# A nanobody against a mixed polar and nonpolar face of a HIT domain

A surface that mixes hydrocarbon with charged groups poses an awkward problem: a binder must cover the nonpolar parts without stripping water from polar groups for which it offers no partner. The site studied here, on a HIT domain-containing protein from the Bacteroidota/Chlorobiota group, was such a surface. Every structure and outcome below reflects a prediction model's view of the interface, and none was measured in a laboratory.

Target sequence: MEKLWSPWRSHFIETHGEVPADFSPFRKAWESPSEDAANMVLYRGLLAFIILNKYPYNAGHLLVVPVRQIGDFGALDEAERHEMIDLVAFGTAVLKEALKPHGFNVGMNLGRTAGAAIENHVHMHIVPRWNGDANFMPTLSETRVVSQEMKDVYERLIIARDKLLNETRRGE

Starting nanobody: QVQLQESGGGLVQPGGSLRLSCAASGDIDSINHMGWYRQSPGKQRELVATISAIGFTYHVYSVKGRFTISRENAKNAWYLQMNSLKPEDTGVYYCHAGFGGLESSWGQGTQVTVSS

Residues are numbered sequentially along each chain, without an antibody numbering scheme.

In the starting model, binder N32 (CDR1) and the backbone of G100 (CDR3) hydrogen-bonded to R44 on a target strand, while binder H33 and T50 rested against the target's loop residue L46. In CDR2, I54 met a hydrophobic patch formed by target Y43, F90 and L165, F56 lay against target D86, and Y58 covered the target's helical E78, A79 and H82. Framework R71 formed a salt bridge with target E172. Each trial was built on and compared with the best design so far, called the reference.

## CDR2 and the target helices

Trial 1 combined D29Y in CDR1 with F56W in CDR2, and predicted affinity fell. D29 had only grazed target R169, whereas F56 had rested on target D86. The variant could not be placed with confidence. The larger indole may have fitted poorly against the helix, but its effect could not be separated from that of D29Y.

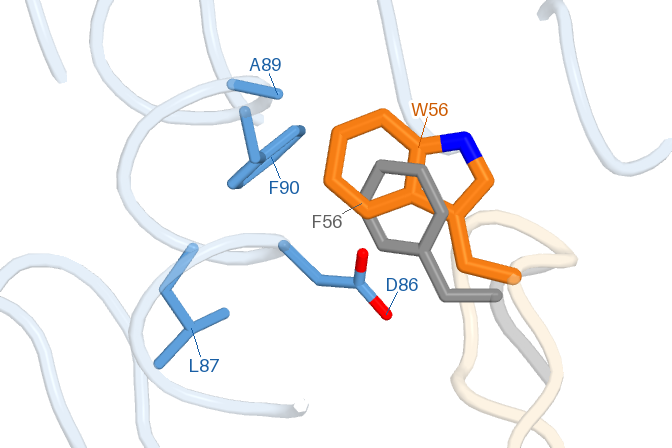
Binder F56W beside target D86, L87, A89 and F90, with the old side chain in gray, the new one in orange and target residues in blue. Here and below, any dashes link polar atoms that lie close in one sampled model; the text follows the consensus of the predictions, so the two can differ.

Trial 2 made the CDR2 swap Y58R, and computed binding went down sharply. The tyrosine had lain across target E78, A79 and H82 and hydrogen-bonded to E78; with arginine, no reliable pose emerged. A nearby glutamate might seem to invite a positive charge, but a flexible, strongly hydrated side chain was apparently a poor substitute for the ring.

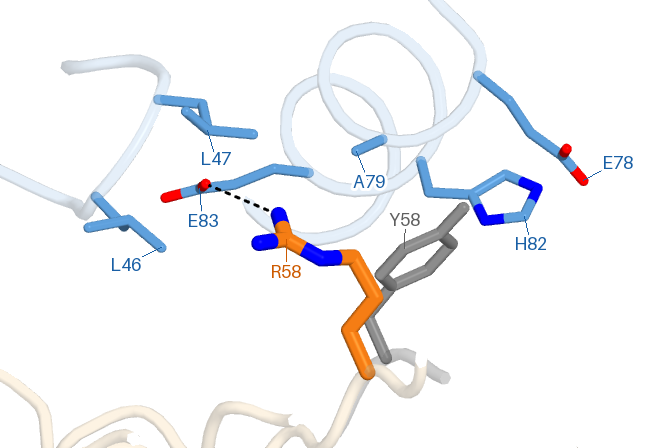
Binder Y58R near target L46, E78, A79, H82 and E83.

In trial 3, I54V in CDR2 left predicted affinity about the same. Valine, shorter by one carbon, still met target F90 and L165 but no longer packed against Y43. That contact seemed dispensable here, although the reference kept its isoleucine.

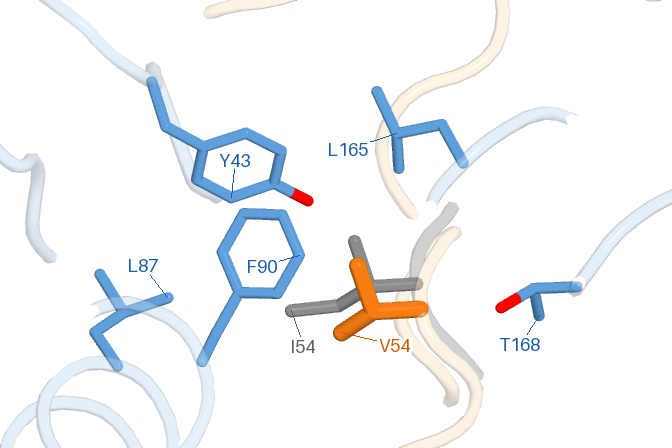
Binder I54V among target Y43, L87, F90, L165 and T168.

Trial 4 paired A53V with Y58F, both in CDR2, and came out ahead in the prediction. A53 had merely brushed target Y43, L165 and T168, while the larger valine settled against Y43. F58 kept the ring contacts with target E78, A79 and H82 but had no hydroxyl to bond with E78. This trial alone could not divide the credit, and both swaps entered the reference.

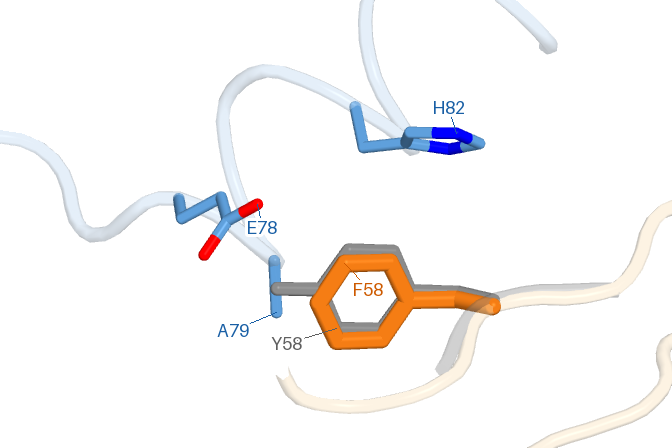
Binder Y58F against target E78, A79 and H82.

## The hydrophobic patch and its surroundings

Trial 5 introduced H33M in CDR1 with I54W and G55S in CDR2. Predicted affinity fell steeply. H33 had contacted target L46, I54 had occupied the hydrophobic patch, and G55 had lain just within reach of target T168. The variant had no dependable pose. Tryptophan may have been too bulky, or the loop may have needed glycine's backbone freedom, but no swap was isolated.

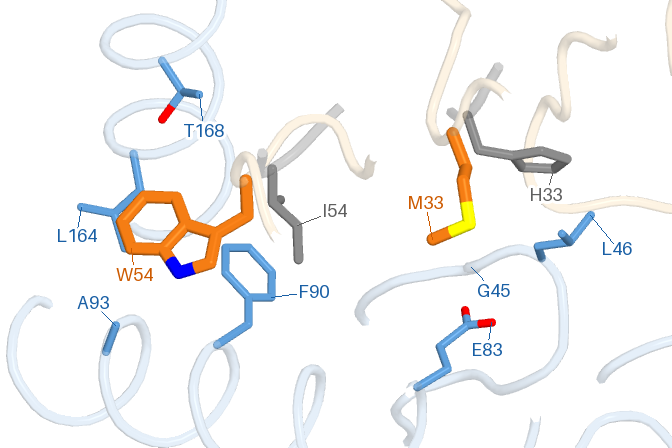
Binder I54W and H33M, with target residues including G45, L46, F90 and L164.

With V53P and F56L in CDR2 and G101D in CDR3, trial 6 came out far behind in the prediction. In the reference, V53 touched target Y43, F56 covered target D86 and F90, and G101 skimmed target W30 and R44. Where the variant sat was uncertain. Proline restricts the backbone, leucine lacks a flat face, and aspartate adds charge where there was no side chain; any of these could have contributed.

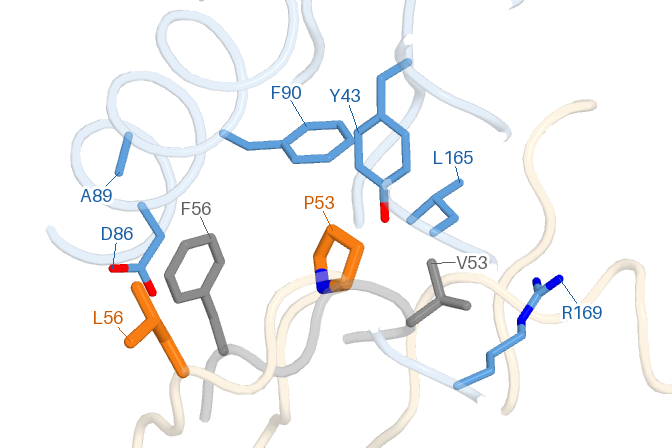
Binder V53P and F56L near target Y43, D86, F90 and L165.

Trial 7 made the single CDR2 swap F58Y, and computed binding went down. The ring still covered target E78, A79 and H82, and the hydrogen bond to E78 returned. This isolated phenylalanine as the preferred residue in this background. Plausibly, the bond did not repay the cost of taking water from the hydroxyl and the carboxylate.

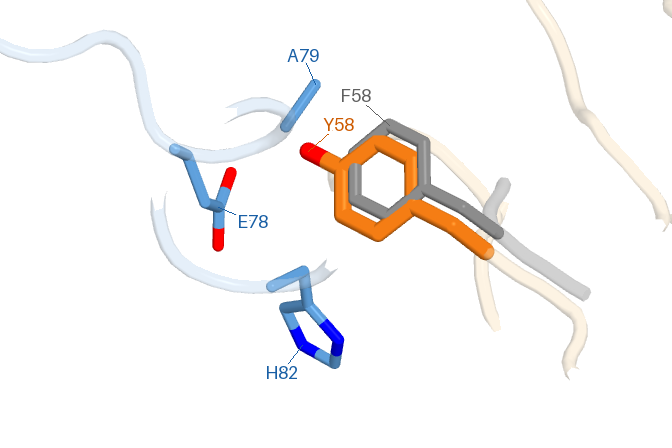
Binder F58Y beside target E78, A79 and H82.

## CDR1, CDR2 and the target's strand and loops

Trial 8, I31L in CDR1, finished about level in the prediction. Neither isomer made steady contact with the target. Elsewhere, binder L102 gained contact with target P33 while binder V53 lost its packing on target Y43. The swap was not carried forward.

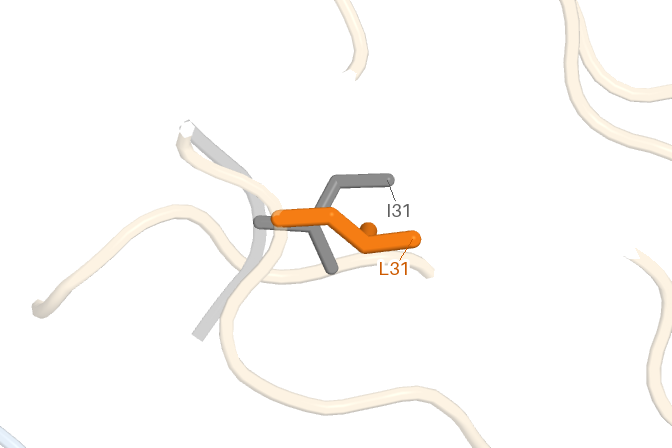
Binder I31L, with no target residue close enough to be drawn.

Trial 9 brought together I54L, T57I and F58Y in CDR2, and predicted affinity fell. L54 met target Y43, F90 and L165, as isoleucine had. Position 57 stayed marginal, keeping a faint touch on target H82 and losing one on D86. Y58 lay on target A79 and H82 but no longer engaged E78. Given trial 7, the tyrosine was a reasonable suspect.

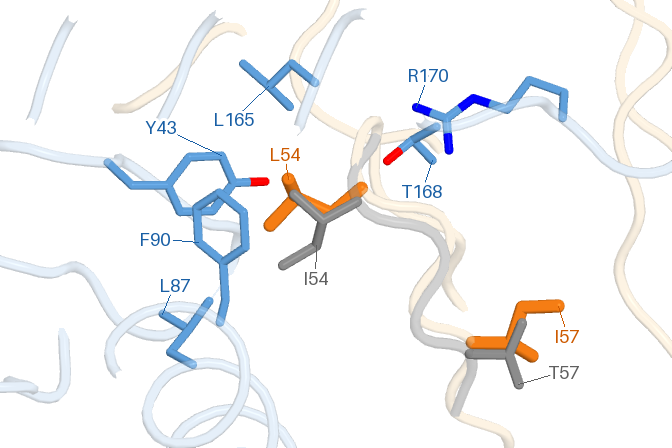
Binder I54L and T57I, with target residues including Y43, L87, F90 and L165.

In trial 10, D29L, S52F and L102Y, one swap in each CDR, sent computed binding far down. The original residues had only lightly touched target R169, Y43 and W30, respectively, and the variant yielded no trustworthy pose. Light contact need not mean spare room: a ring in place of the small S52 might have crowded the target strand, though the cause remained unresolved.

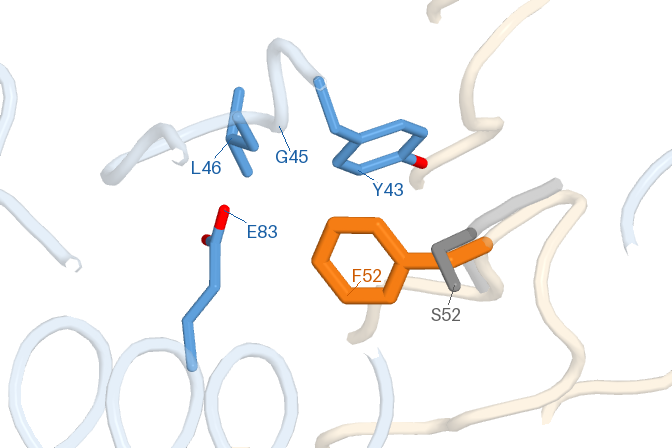
Binder S52F near target Y43, G45, L46 and E83.

Trial 11 made the swap H33T in CDR1, and predicted affinity rose. Threonine rested on target L46, as histidine had. Binder T50 lost its contact with L46, while the backbone of framework Y61 gained a hydrogen bond to target E78. The smaller side chain may have let the nanobody seat itself a little differently. H33T joined the reference.

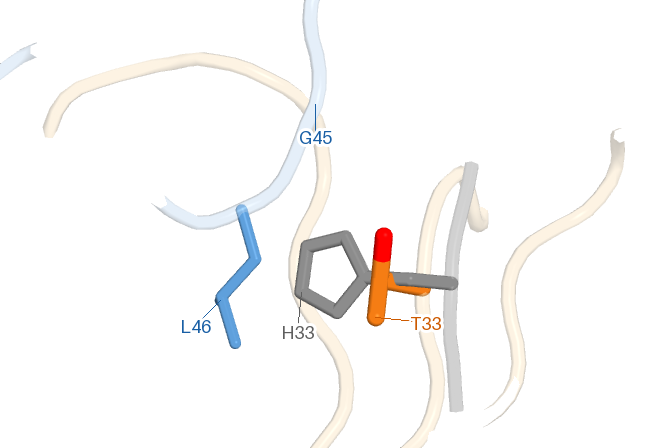
Binder H33T beside target G45 and L46.

## CDR3 together with the other loops

Trial 12 combined I54L and T57I in CDR2 with S104D in CDR3, and computed binding went up. L54 retained target Y43, F90 and L165, I57 only grazed target H82, and position 104 had no steady partner before or after. The gains appeared elsewhere, with binder F56 on target F90 and binder L102 on target P33. The contacts did not reveal which swap was responsible, and all three entered the reference. The same CDR2 pair had been part of the loss in trial 9, so a swap could not be judged by its company.

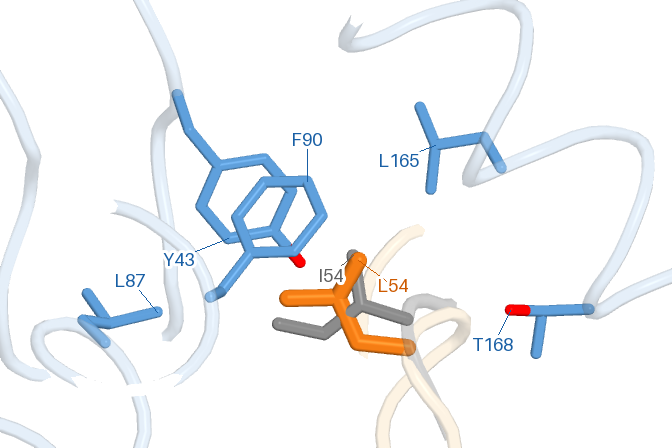
Binder I54L among target Y43, L87, F90, L165 and T168.

Trial 13 paired F58Y in CDR2 with L102I in CDR3, and predicted affinity held roughly steady. Y58 kept the ring contacts and bonded to target E78, while I102 stayed on target P33. Binder R71 gained a salt bridge with target E172, but the hydrogen bonds from binder N32 to target Y43 and from binder Y61 to target E78 disappeared. These changes may have offset one another. The hydroxyl again brought no evident advantage, and the reference stood.

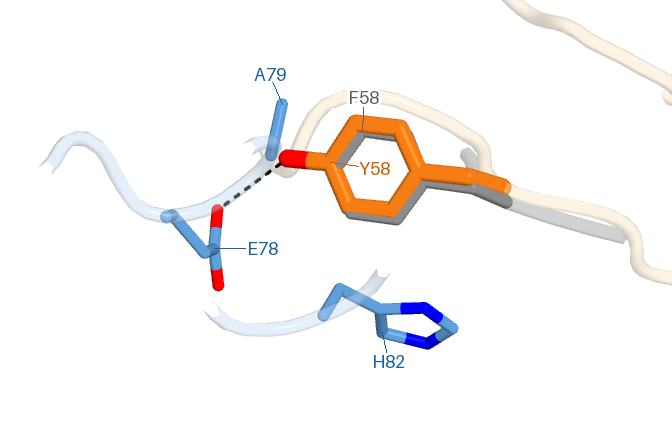
Binder F58Y with target E78, A79 and H82.

Carrying N32H and T33I in CDR1 and L102I in CDR3, trial 14 came out far behind in the prediction. H32 preserved asparagine's hydrogen bond to the backbone of target R44 but lost the one to Y43. I33 still met target L46, I102 scarcely reached target P33, and binder Y61 lost its bond to target E78. Since L102I had been tolerated in trial 13, the larger CDR1 residues were the likelier cause.

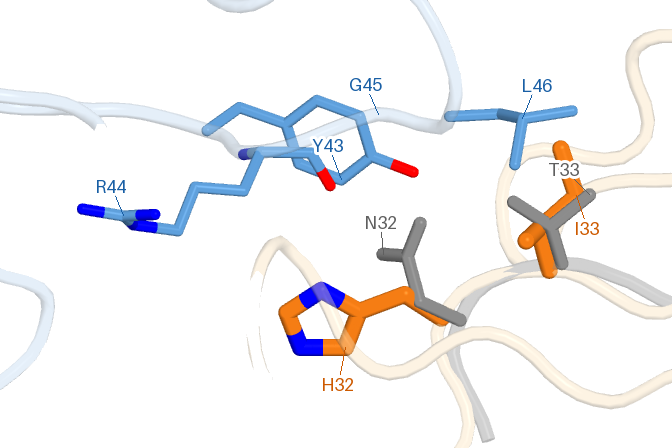
Binder N32H and T33I along target Y43, R44, G45 and L46.

Trial 15 introduced L54Y and I57V in CDR2 with H96K in CDR3, and computed binding went down. The pose shifted. Y54 kept target F90 but lost Y43 and L165, while V57, like I57, only brushed target H82. K96 pressed against target L46, which histidine had hardly reached. Binder T33, Y37 and F56 gained contacts with target G45, L46 and A89, respectively. However, binder N32, Y61 and G100 lost their respective hydrogen bonds to target Y43, E78 and R44, and the new packing apparently did not compensate.

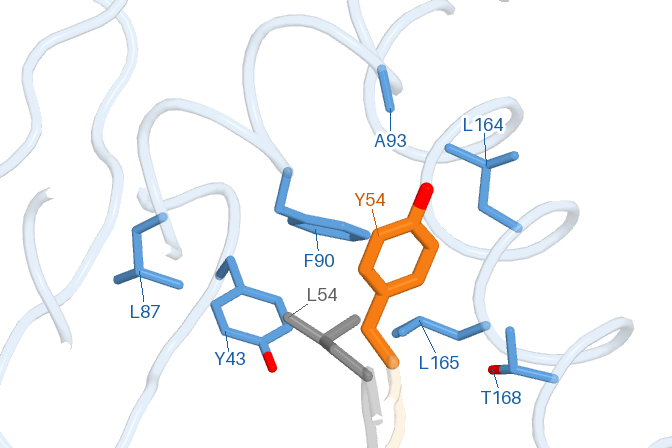
Binder L54Y amid target residues including Y43, F90, L164 and L165.

In trial 16, L54F and F56N in CDR2 accompanied H96W in CDR3, and predicted affinity fell a long way. L54 had filled the hydrophobic patch, F56 had covered target D86 and F90, and H96 had sat at the edge of target L46. No convincing pose was found. Crowding at 54 or 96 and loss of the ring at 56 were all plausible causes.

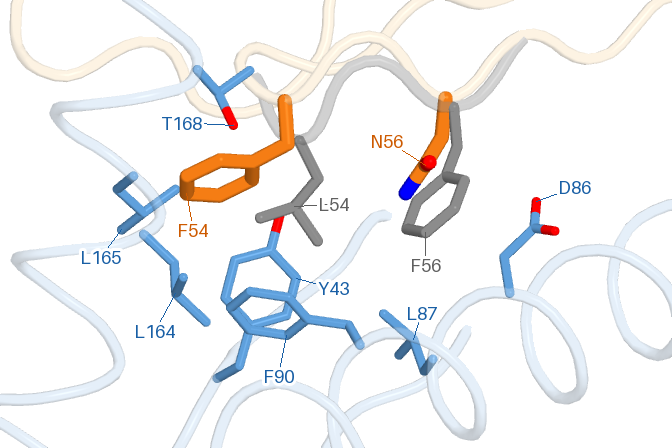
Binder L54F and F56N, laid onto the earlier design's pose, near target Y43, D86, F90 and L165.

## The interface as a whole

The best design was that of trial 12, which carried H33T, A53V, I54L, T57I, Y58F and S104D. It came out far ahead of the start in the prediction, with a confidently modelled interface.

Final nanobody: QVQLQESGGGLVQPGGSLRLSCAASGDIDSINTMGWYRQSPGKQRELVATISVLGFIFHVYSVKGRFTISRENAKNAWYLQMNSLKPEDTGVYYCHAGFGGLEDSWGQGTQVTVSS

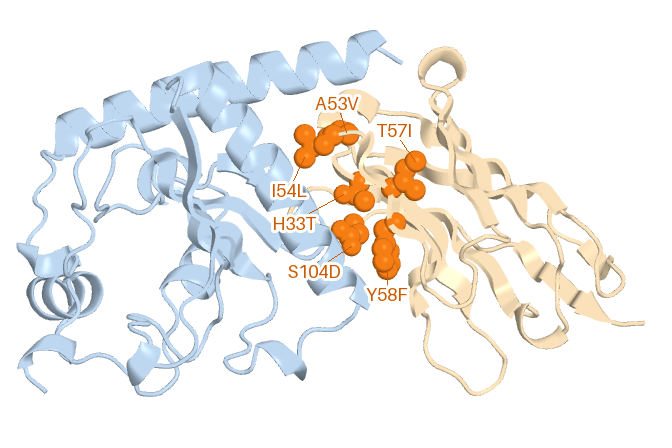
The whole final complex, with the target in pale blue, the binder in pale orange and side chains that differ from the start as orange spheres.

The predictions favored a largely nonpolar CDR2. At binder position 58 they preferred phenylalanine over target E78, A79 and H82; tyrosine offered no gain despite its hydrogen bond, and arginine fared far worse. Position 54 suited an aliphatic side chain at the target's Y43, F90 and L165 patch, with binder V53 alongside. Every variant with an aromatic residue at 54 lost ground, as did every variant replacing F56 over target D86 and F90, although these swaps always came with others.

Along the target strand and adjoining loop, the predictions favored threonine at binder position 33 against target L46, with binder N32 bonding to target Y43 and the R44 backbone. Backbone bonds from binder G100 to target R44 and from binder Y61 to target E78 accompanied these, while binder L102 and N73 rested on target P33 and E172. On this evidence, the modelled site called for keeping those hydrogen bonds and the phenyl rings at 56 and 58, avoiding arginine at 58, and being wary of added bulk at 32, 33, 52 and 54.